# Designing a nanobody against a KH domain protein from Rhabditida

Target sequence: MKESFGLLNVTIPSDLGGTIIGRGGDRINRIRDESGAQIQLEPSTGQEERVITITGTQTQIHAAQYLLQQWSVQIGFKL

Starting nanobody, numbered sequentially along the chain: EVQLQASGGGLVQAGGSLRLSCAASGSGVRILSSAWYRQSPGKERELVAKSFDGYSDYADSVKGRFTISNDAAKNTVDLQMNSLKPEDTAVYYCNAGVLTGNVLRLGSAGVWGQGTQVTVSS

Backbone model:
């Protein structure tokens, strides 16, 4: 039985965009690899907030969401 | 629209305790992460405590004295403050990462509560 395909939009402060991507894309690629989800970060155009779009099955989206939140808690005390 | 209401502040003697609470209102809102900040006069707002899925961390100045917790049934985020010192005097603000439908807002882009004053007298 196949899970349905879905979408989650995650809004973050713009200045975290480079931090989530990581050096050479390593951080965002790790999240992609571990979750299996497709992940795209809205291009920076000077806006205060940027959107991360996560697509995939509900299981994949949930995994990517969890990894992002876990990472953001870890980063938050540096800000 | 999501709103957070902070409460539980007040005047307390040094060594005393207070419990702050922050309640989310709004239809279909899930709090997924939370934080407490504080701001003293003339200083910048500082992060005091944060929590996600059982993980928590604290500023060095409050470790061992403050505890952040969540009550999913009441949709609240609490901060238990023990062994209070005059240096803890500040306006305290809650912040939450919230999920509504298919939109998740995180960090400073999340939802903020109004400040609640905590005053610790010597």
């Amino acid at each position: 039985m196949k899970e349905s395909f879905g979408l989650l939009n995650v809004t973050i402060p713009s200045d975290l965009g480079g931090t989530i991507i990581g050096r050479g894309g390593d951080r965002i690629n790790r999240i992609r690899d571990e979750s299996g989800a497709q992940i795209q970060l809205e291009p920076s155009t000077g806006q205060e907030e940027r959107v991360i779009t996560i697509t995939g099955t509900q299981t994949q989206i949930h995994a990517a969401q969890y990894l992002l939140q876990q990472w953001s808690v870890q980063i938050g005390f540096k800000l | 629209e999501v709103q957070l209401q902070a409460s539980g502040g007040g005047l307390v003697q040094a060594g005393g305790s207070l419990r702050l609470s922050c309640a989310a209102s709004g239809s279909g809102v899930r709090i997924l992460s939370s934080a407490w900040y504080r701001q003293s006069p003339g200083k910048e707002r500082e992060l005091v405590a944060k929590s996600f899925d059982g993980y928590s961390d604290y500023a060095d100045s409050v470790k061992g004295r403050f505890t952040i917790s969540n009550d999913a049934a009441k949709n609240t985020v609490d901060l238990q403050m023990n062994s209070l010192k005059p240096e803890d005097t500040a306006v305290y603000y809650c912040n939450a990462g919230v999920l509504t439908g298919n939109v998740l807002r995180l960090g400073s882009a999340g939802v903020w509560g109004q400040g609640t004053q905590v005053t610790v007298s010597s």

Every structure and outcome here comes from computer prediction, with nothing measured in a lab.

## The CDR3 strand and its surroundings

Problem: Is the nanobody predicted to bind better with L106->I?

Solution: No, about the same, so the starting design remains the reference, our best so far. This CDR3 residue keeps its backbone hydrogen bond to target T11 and its packing against V10, while trading target Q69 for I12. Either hydrophobic shape seems to fit.

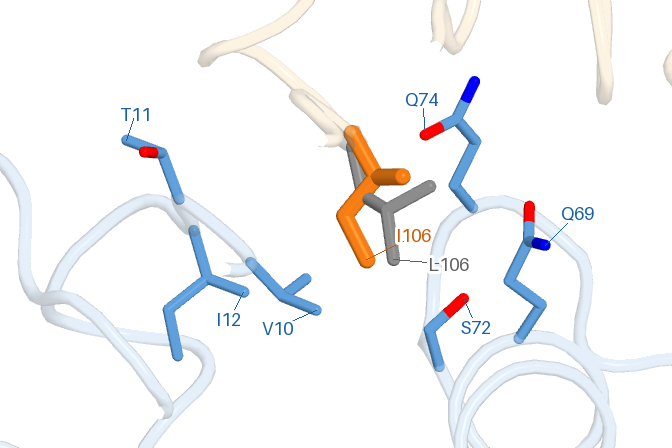
L106->I near target V10, T11 and I12, with the old side chain gray, the new one orange and target residues blue. In every panel, a dashed line is a polar contact in that particular model; the discussion ignores those that don't recur across predictions.

Problem: Is the L32->R + D53->Y + Y58->F + L106->P variant expected to bind worse?

Solution: Yes, far worse, with no reliable placement on the target. Proline lacks the backbone NH that pairs strands, so it may break position 106's bond to target T11. Nanobody contacts from L32 to target Q69 and D53 to Y66 are also at risk, leaving the cause uncertain.

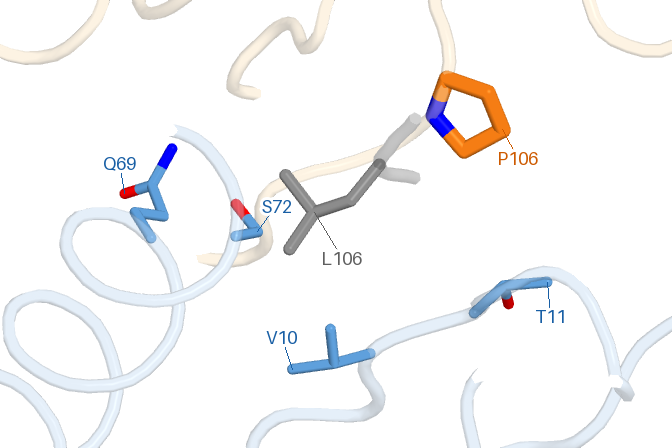
L106->P near target V10 and T11, overlaid on the reference pose.

Problem: Would dropping L32->Y + D53->G + L106->G + S108->N mean missing a better predicted binder?

Solution: No, predicted binding falls sharply, and the docking is uncertain. The glycines remove side chains that meet target Y66, V10 and Q69, a plausible cost, though the other mutations may contribute.

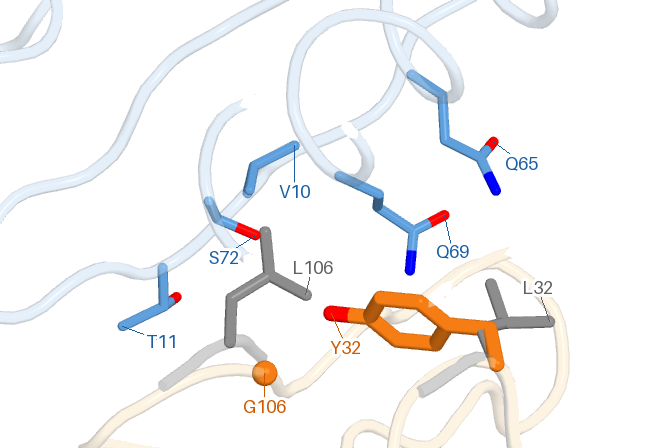
L106->G and L32->Y near target V10, Q65 and Q69, overlaid on the reference pose.

## CDR2 and the target helix

Problem: Does the D53->V variant bind more tightly than the reference in the model?

Solution: No, less tightly. D53 in CDR2 rests against target Y66 and hydrogen-bonds to it, while valine only grazes the tyrosine. Losing a polar partner for the tyrosine's hydroxyl probably explains the decline.

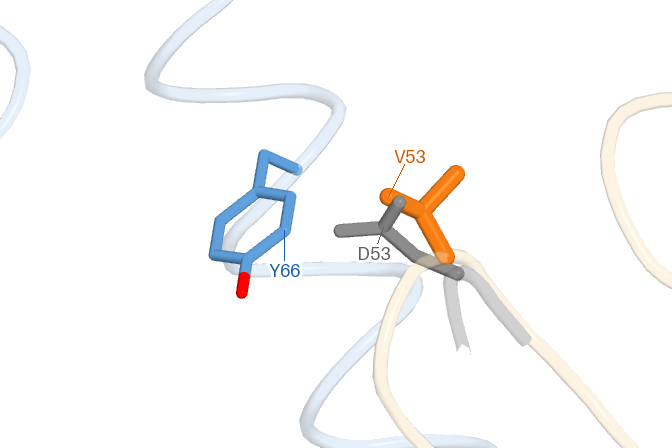
D53->V beside target Y66.

Problem: Is K50->T + F52->T + Y55->H + D57->N a predicted improvement?

Solution: No, a large regression. In CDR2, T50 loses the lysine's hydrogen bonds to the backbone of target S72 and V73. T52 gives up the ring's contacts with target Y66 and Q70, and H55 finds no steady partner. Shorter side chains probably leave the helix poorly covered, though no single mutation can be blamed.

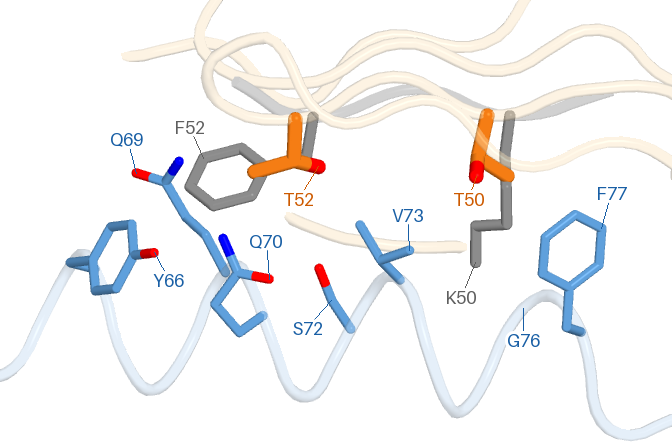
F52->T and K50->T near target Y66, Q70, S72 and V73.

Problem: Does predicted binding get better with D57->N + L106->I?

Solution: Yes, better, and this becomes the reference. N57 stays against target F77 and adds hydrogen bonds to the backbone of V73 and Q74; its amide can donate such bonds, unlike a charged aspartate. Nanobody Y55 also settles against target Q70. Since L106->I alone was neutral, D57->N is the likelier contributor, although the two may cooperate.

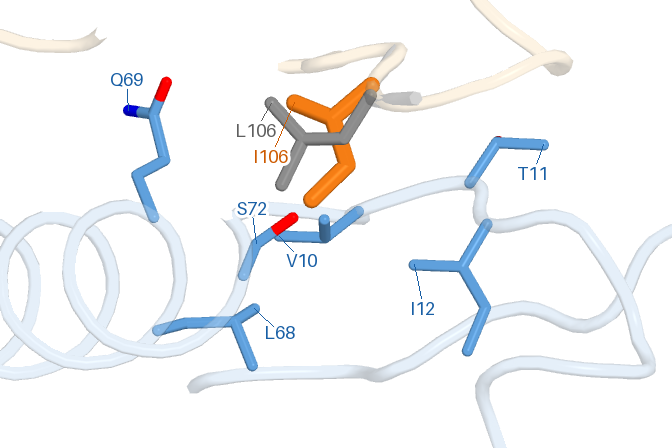
L106->I beside target V10, T11 and I12.

## The CDR3 backbone

Problem: Is the L99->P + G107->P variant predicted to bind worse?

Solution: Yes, far worse, and no dependable complex emerges. The original residues only brush target L8 and P13, so lost contacts explain little. The prolines may instead distort the CDR3 stretch that pairs with the target's strand.

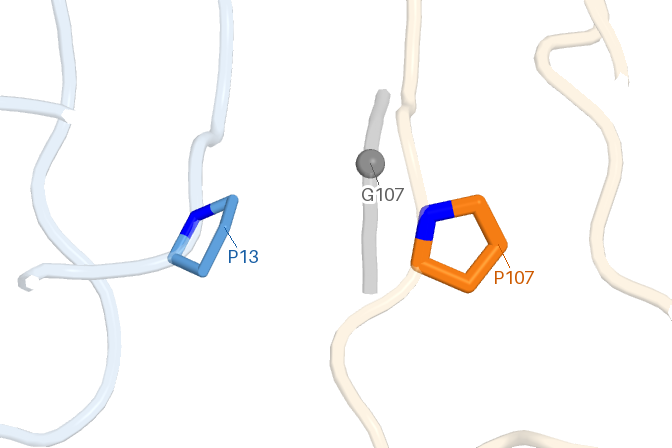
G107->P near target P13, overlaid on the reference pose.

Problem: Would discarding G107->P on its own mean overlooking a better predicted binder?

Solution: No, predicted binding declines steeply. The nanobody shifts, bringing P107 against target F77. Its K50 loses the bond to target S72, and its Y55 lets go of Q70. Glycine probably allows a backbone shape that proline cannot adopt.

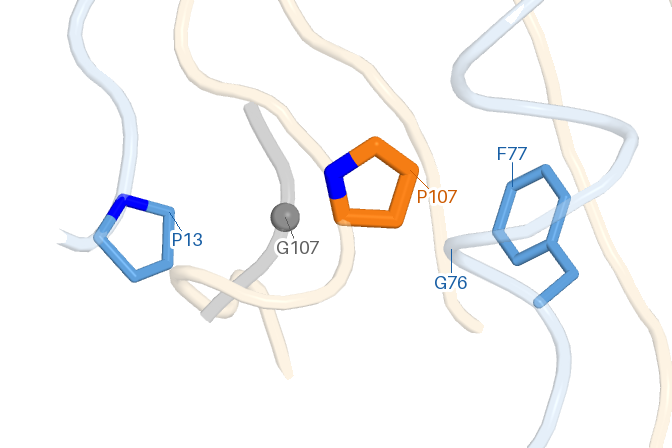
G107->P with target P13 and F77.

Problem: Is the V103->S variant expected to bind more tightly than the reference?

Solution: Yes, more tightly, making it the new reference. Both residues only skim target L8 and N9. Elsewhere, nanobody K50 loses its bond to target S72, and F52 its contact with V73, so the contacts do not explain the gain. Serine may simply suit a largely exposed position.

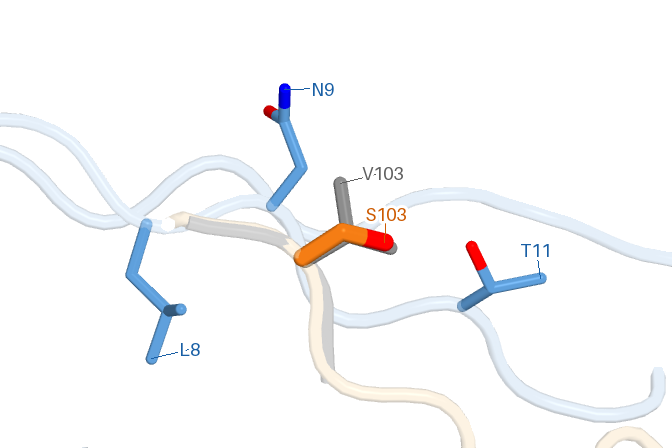
V103->S near target L8, N9 and T11.

## Around the target's helix and tail

Problem: Does F52->Y + Y55->R + A59->I + R105->S represent a predicted improvement?

Solution: No, a large regression. Y52 and I59 preserve their predecessors' contacts, but R55 loses the hydrogen bond to target Q70, and S105 loses the salt bridge to target E49. Nanobody N57 also releases the target backbone. These polar losses may together account for the fall.

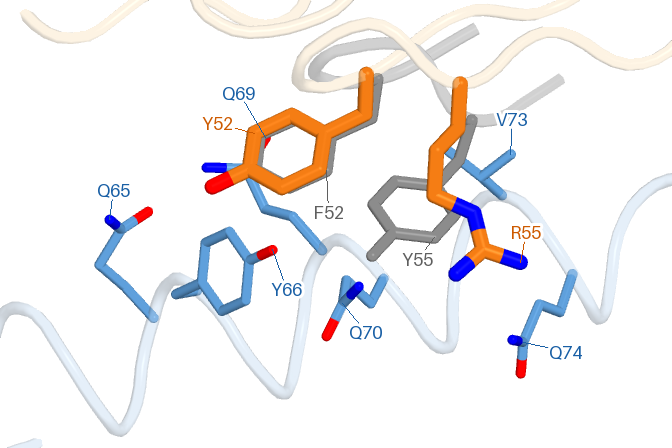
F52->Y and Y55->R near target Y66, Q69 and Q70.

Problem: Does the modelled nanobody bind better with A59->W?

Solution: No, about the same, so A59 stays. Tryptophan keeps the contact with target F77 and reaches L79 at the end of the chain. There is apparently room for bulk here, but little reward.

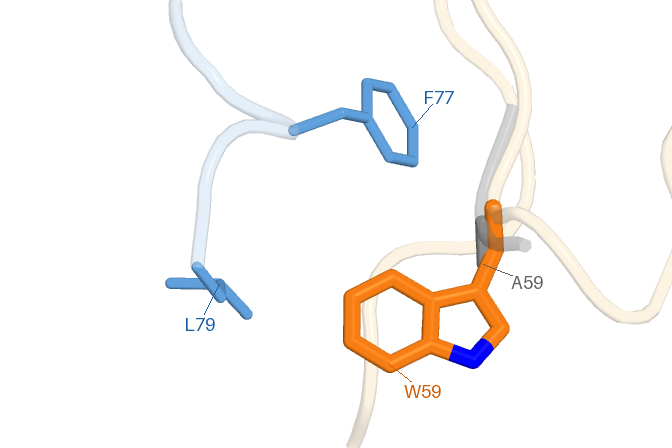
A59->W beside target F77 and L79.

Problem: Should we expect the Y58->F variant to bind worse?

Solution: No, about equally, and the reference is unchanged. Either ring makes only glancing contact with target F77, suggesting that the hydroxyl matters little.

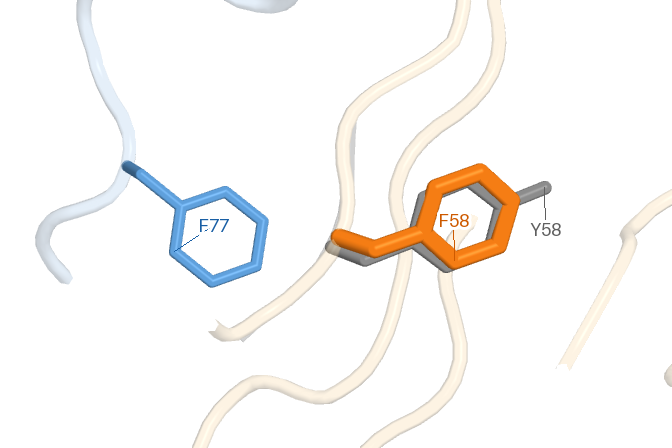
Y58->F near target F77.

Problem: Would setting aside F52->Y + D53->W + R105->H + A109->Y cost us a better predicted binder?

Solution: No, predicted binding is far worse, and the model cannot settle on a placement. The mutations remove the acid that bonds to target Y66 and the arginine that pairs with E49. A tyrosine may also be too large where nanobody A109 meets target T11, I12 and E49.

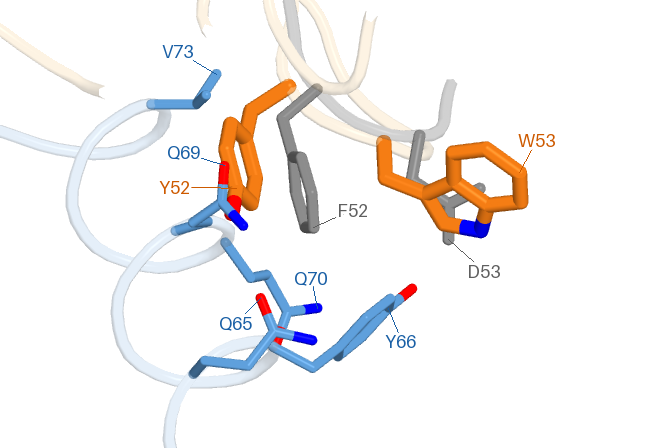
F52->Y and D53->W near target Y66, Q69 and Q70, overlaid on the reference pose.

Problem: Is the L32->E + Y55->H variant predicted to bind more tightly than the reference?

Solution: No, less tightly. H55 preserves the tyrosine's packing and hydrogen bond with target Q70, while position 32 in CDR1 remains at the fringe of target Q65 and Q69. The contacts offer no clear explanation, though the added charge could be unfavorable.

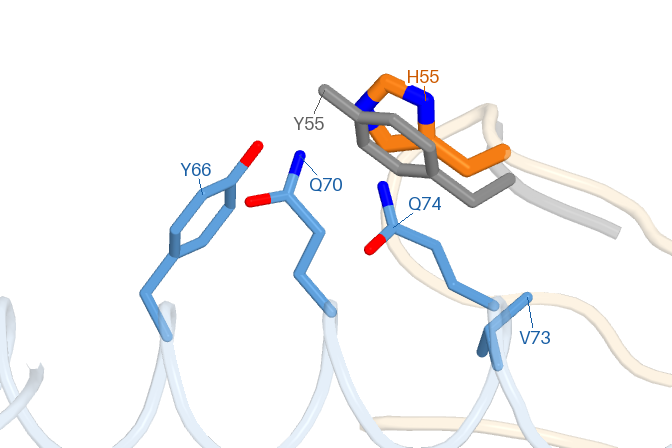
Y55->H near target Y66 and Q70.

Problem: Is S51->L + Y55->H + S56->T + Y58->F an improvement in predicted binding?

Solution: Yes, an improvement, and it becomes the reference. H55 now hydrogen-bonds to target Y66 as well as Q70, while L51, T56 and F58 make little or no contact. Nanobody K50 gains bonds to the backbone of target S72 and I75, as N57 loses its own to V73 and Q74. CDR2 may sit more favorably overall. Histidine cannot take sole credit, having also appeared in weaker designs.

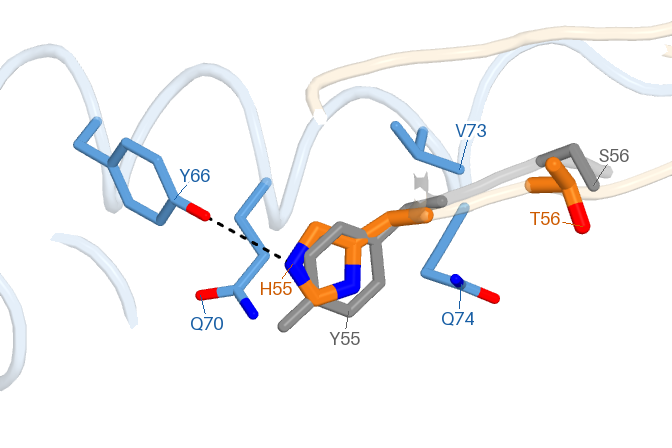
Y55->H and S56->T near target Y66, Q70 and V73.

Problem: Does D53->V give better predicted binding in this new reference?

Solution: No, worse. Valine again forfeits the hydrogen bond and close packing with target Y66, and nanobody K50 loses hold of target I75 and F77. The repeated decline suggests that H55's bond to Y66 does not replace the aspartate's.

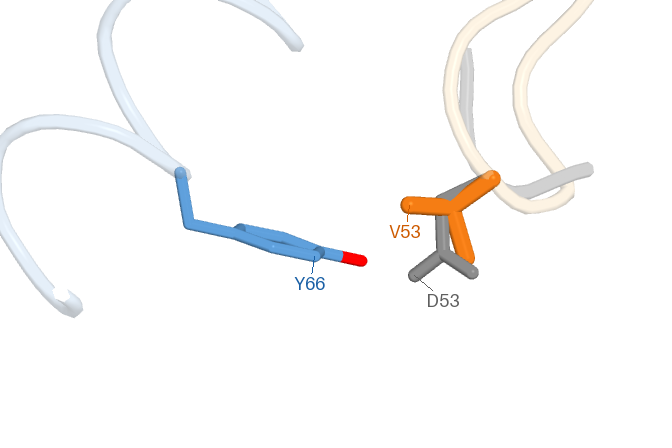
D53->V next to target Y66.

## Contacts at both sides of the interface

Problem: Is the K50->D + L99->S variant expected to bind worse?

Solution: Yes, far worse, with no trustworthy docking. Nanobody K50 bonds to the backbone of target S72 and I75 and lies against V73 and F77. A short, negative aspartate would be a poor partner for backbone carbonyls. That makes it the likelier culprit, but L99->S could also disturb CDR3.

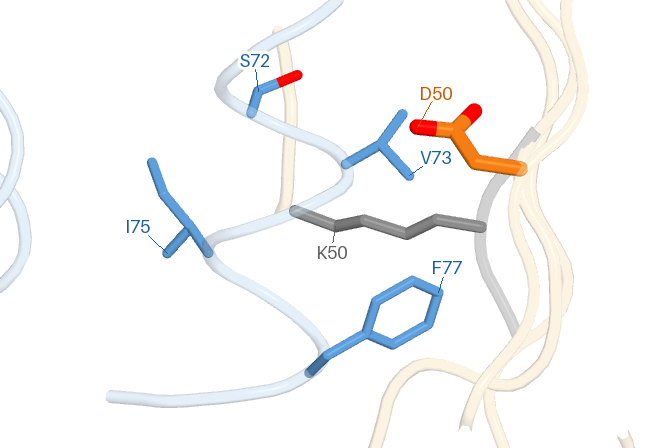
K50->D near target S72, V73, I75 and F77.

Problem: Would leaving out L32->F + L99->F + L104->Y + I106->V mean missing a better predicted binder?

Solution: No, predicted binding drops heavily, and the placement is unreliable. Nanobody L104 pairs with the backbone of target N9 and T11 and fits against V10 and Q69, alongside I106. Tyrosine may crowd this spot and valine underfill it, with the phenylalanines' effects unknown.

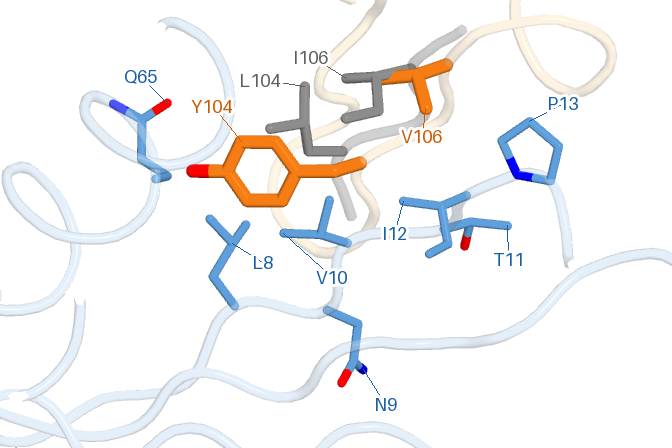
L104->Y and I106->V near target N9, V10, T11 and I12, overlaid on the reference pose.

## What this target wants

The best design carries S51->L + Y55->H + S56->T + D57->N + Y58->F + V103->S + L106->I. It is predicted to bind far better than the start, with a confidently modelled interface.

Final sequence: EVQLQASGGGLVQAGGSLRLSCAASGSGVRILSSAWYRQSPGKERELVAKLFDGHTNFADSVKGRFTISNDAAKNTVDLQMNSLKPEDTAVYYCNAGVLTGNSLRIGSAGVWGQGTQVTVSS

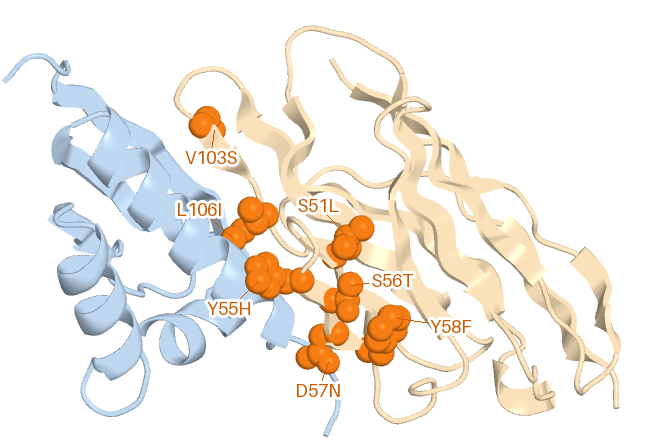
The final complex, with the target pale blue, the nanobody pale orange and side chains that differ from the start as orange spheres.

Along the target's strand, the predictions favor a CDR3 that pairs its backbone with N9 and T11 through nanobody N102, L104 and I106. They favor aliphatic side chains at 104 and 106 against target V10, glycine at 107 and serine at 103. Nanobody R105 supplies a positive partner for target E49 and A109 a compact neighbor, though neither was changed alone.

Along the target's helix and tail, they favor nanobody D53 bonding to target Y66, an aromatic ring at 52, and a hydrogen-bonding ring at 55 facing target Q70. Nanobody K50 and N57 offer hydrogen-bond donors around target S72 to I75, and join L47 and A59 in covering target F77. Nanobody positions 58 and 59 appear tolerant.

The clearest things to avoid, by these predictions, are proline at nanobody position 107 and valine at 53. Shortening K50 or F52, removing the charge at 105 and adding bulk at 104 or 109 also look risky, though that evidence comes only from combined mutations.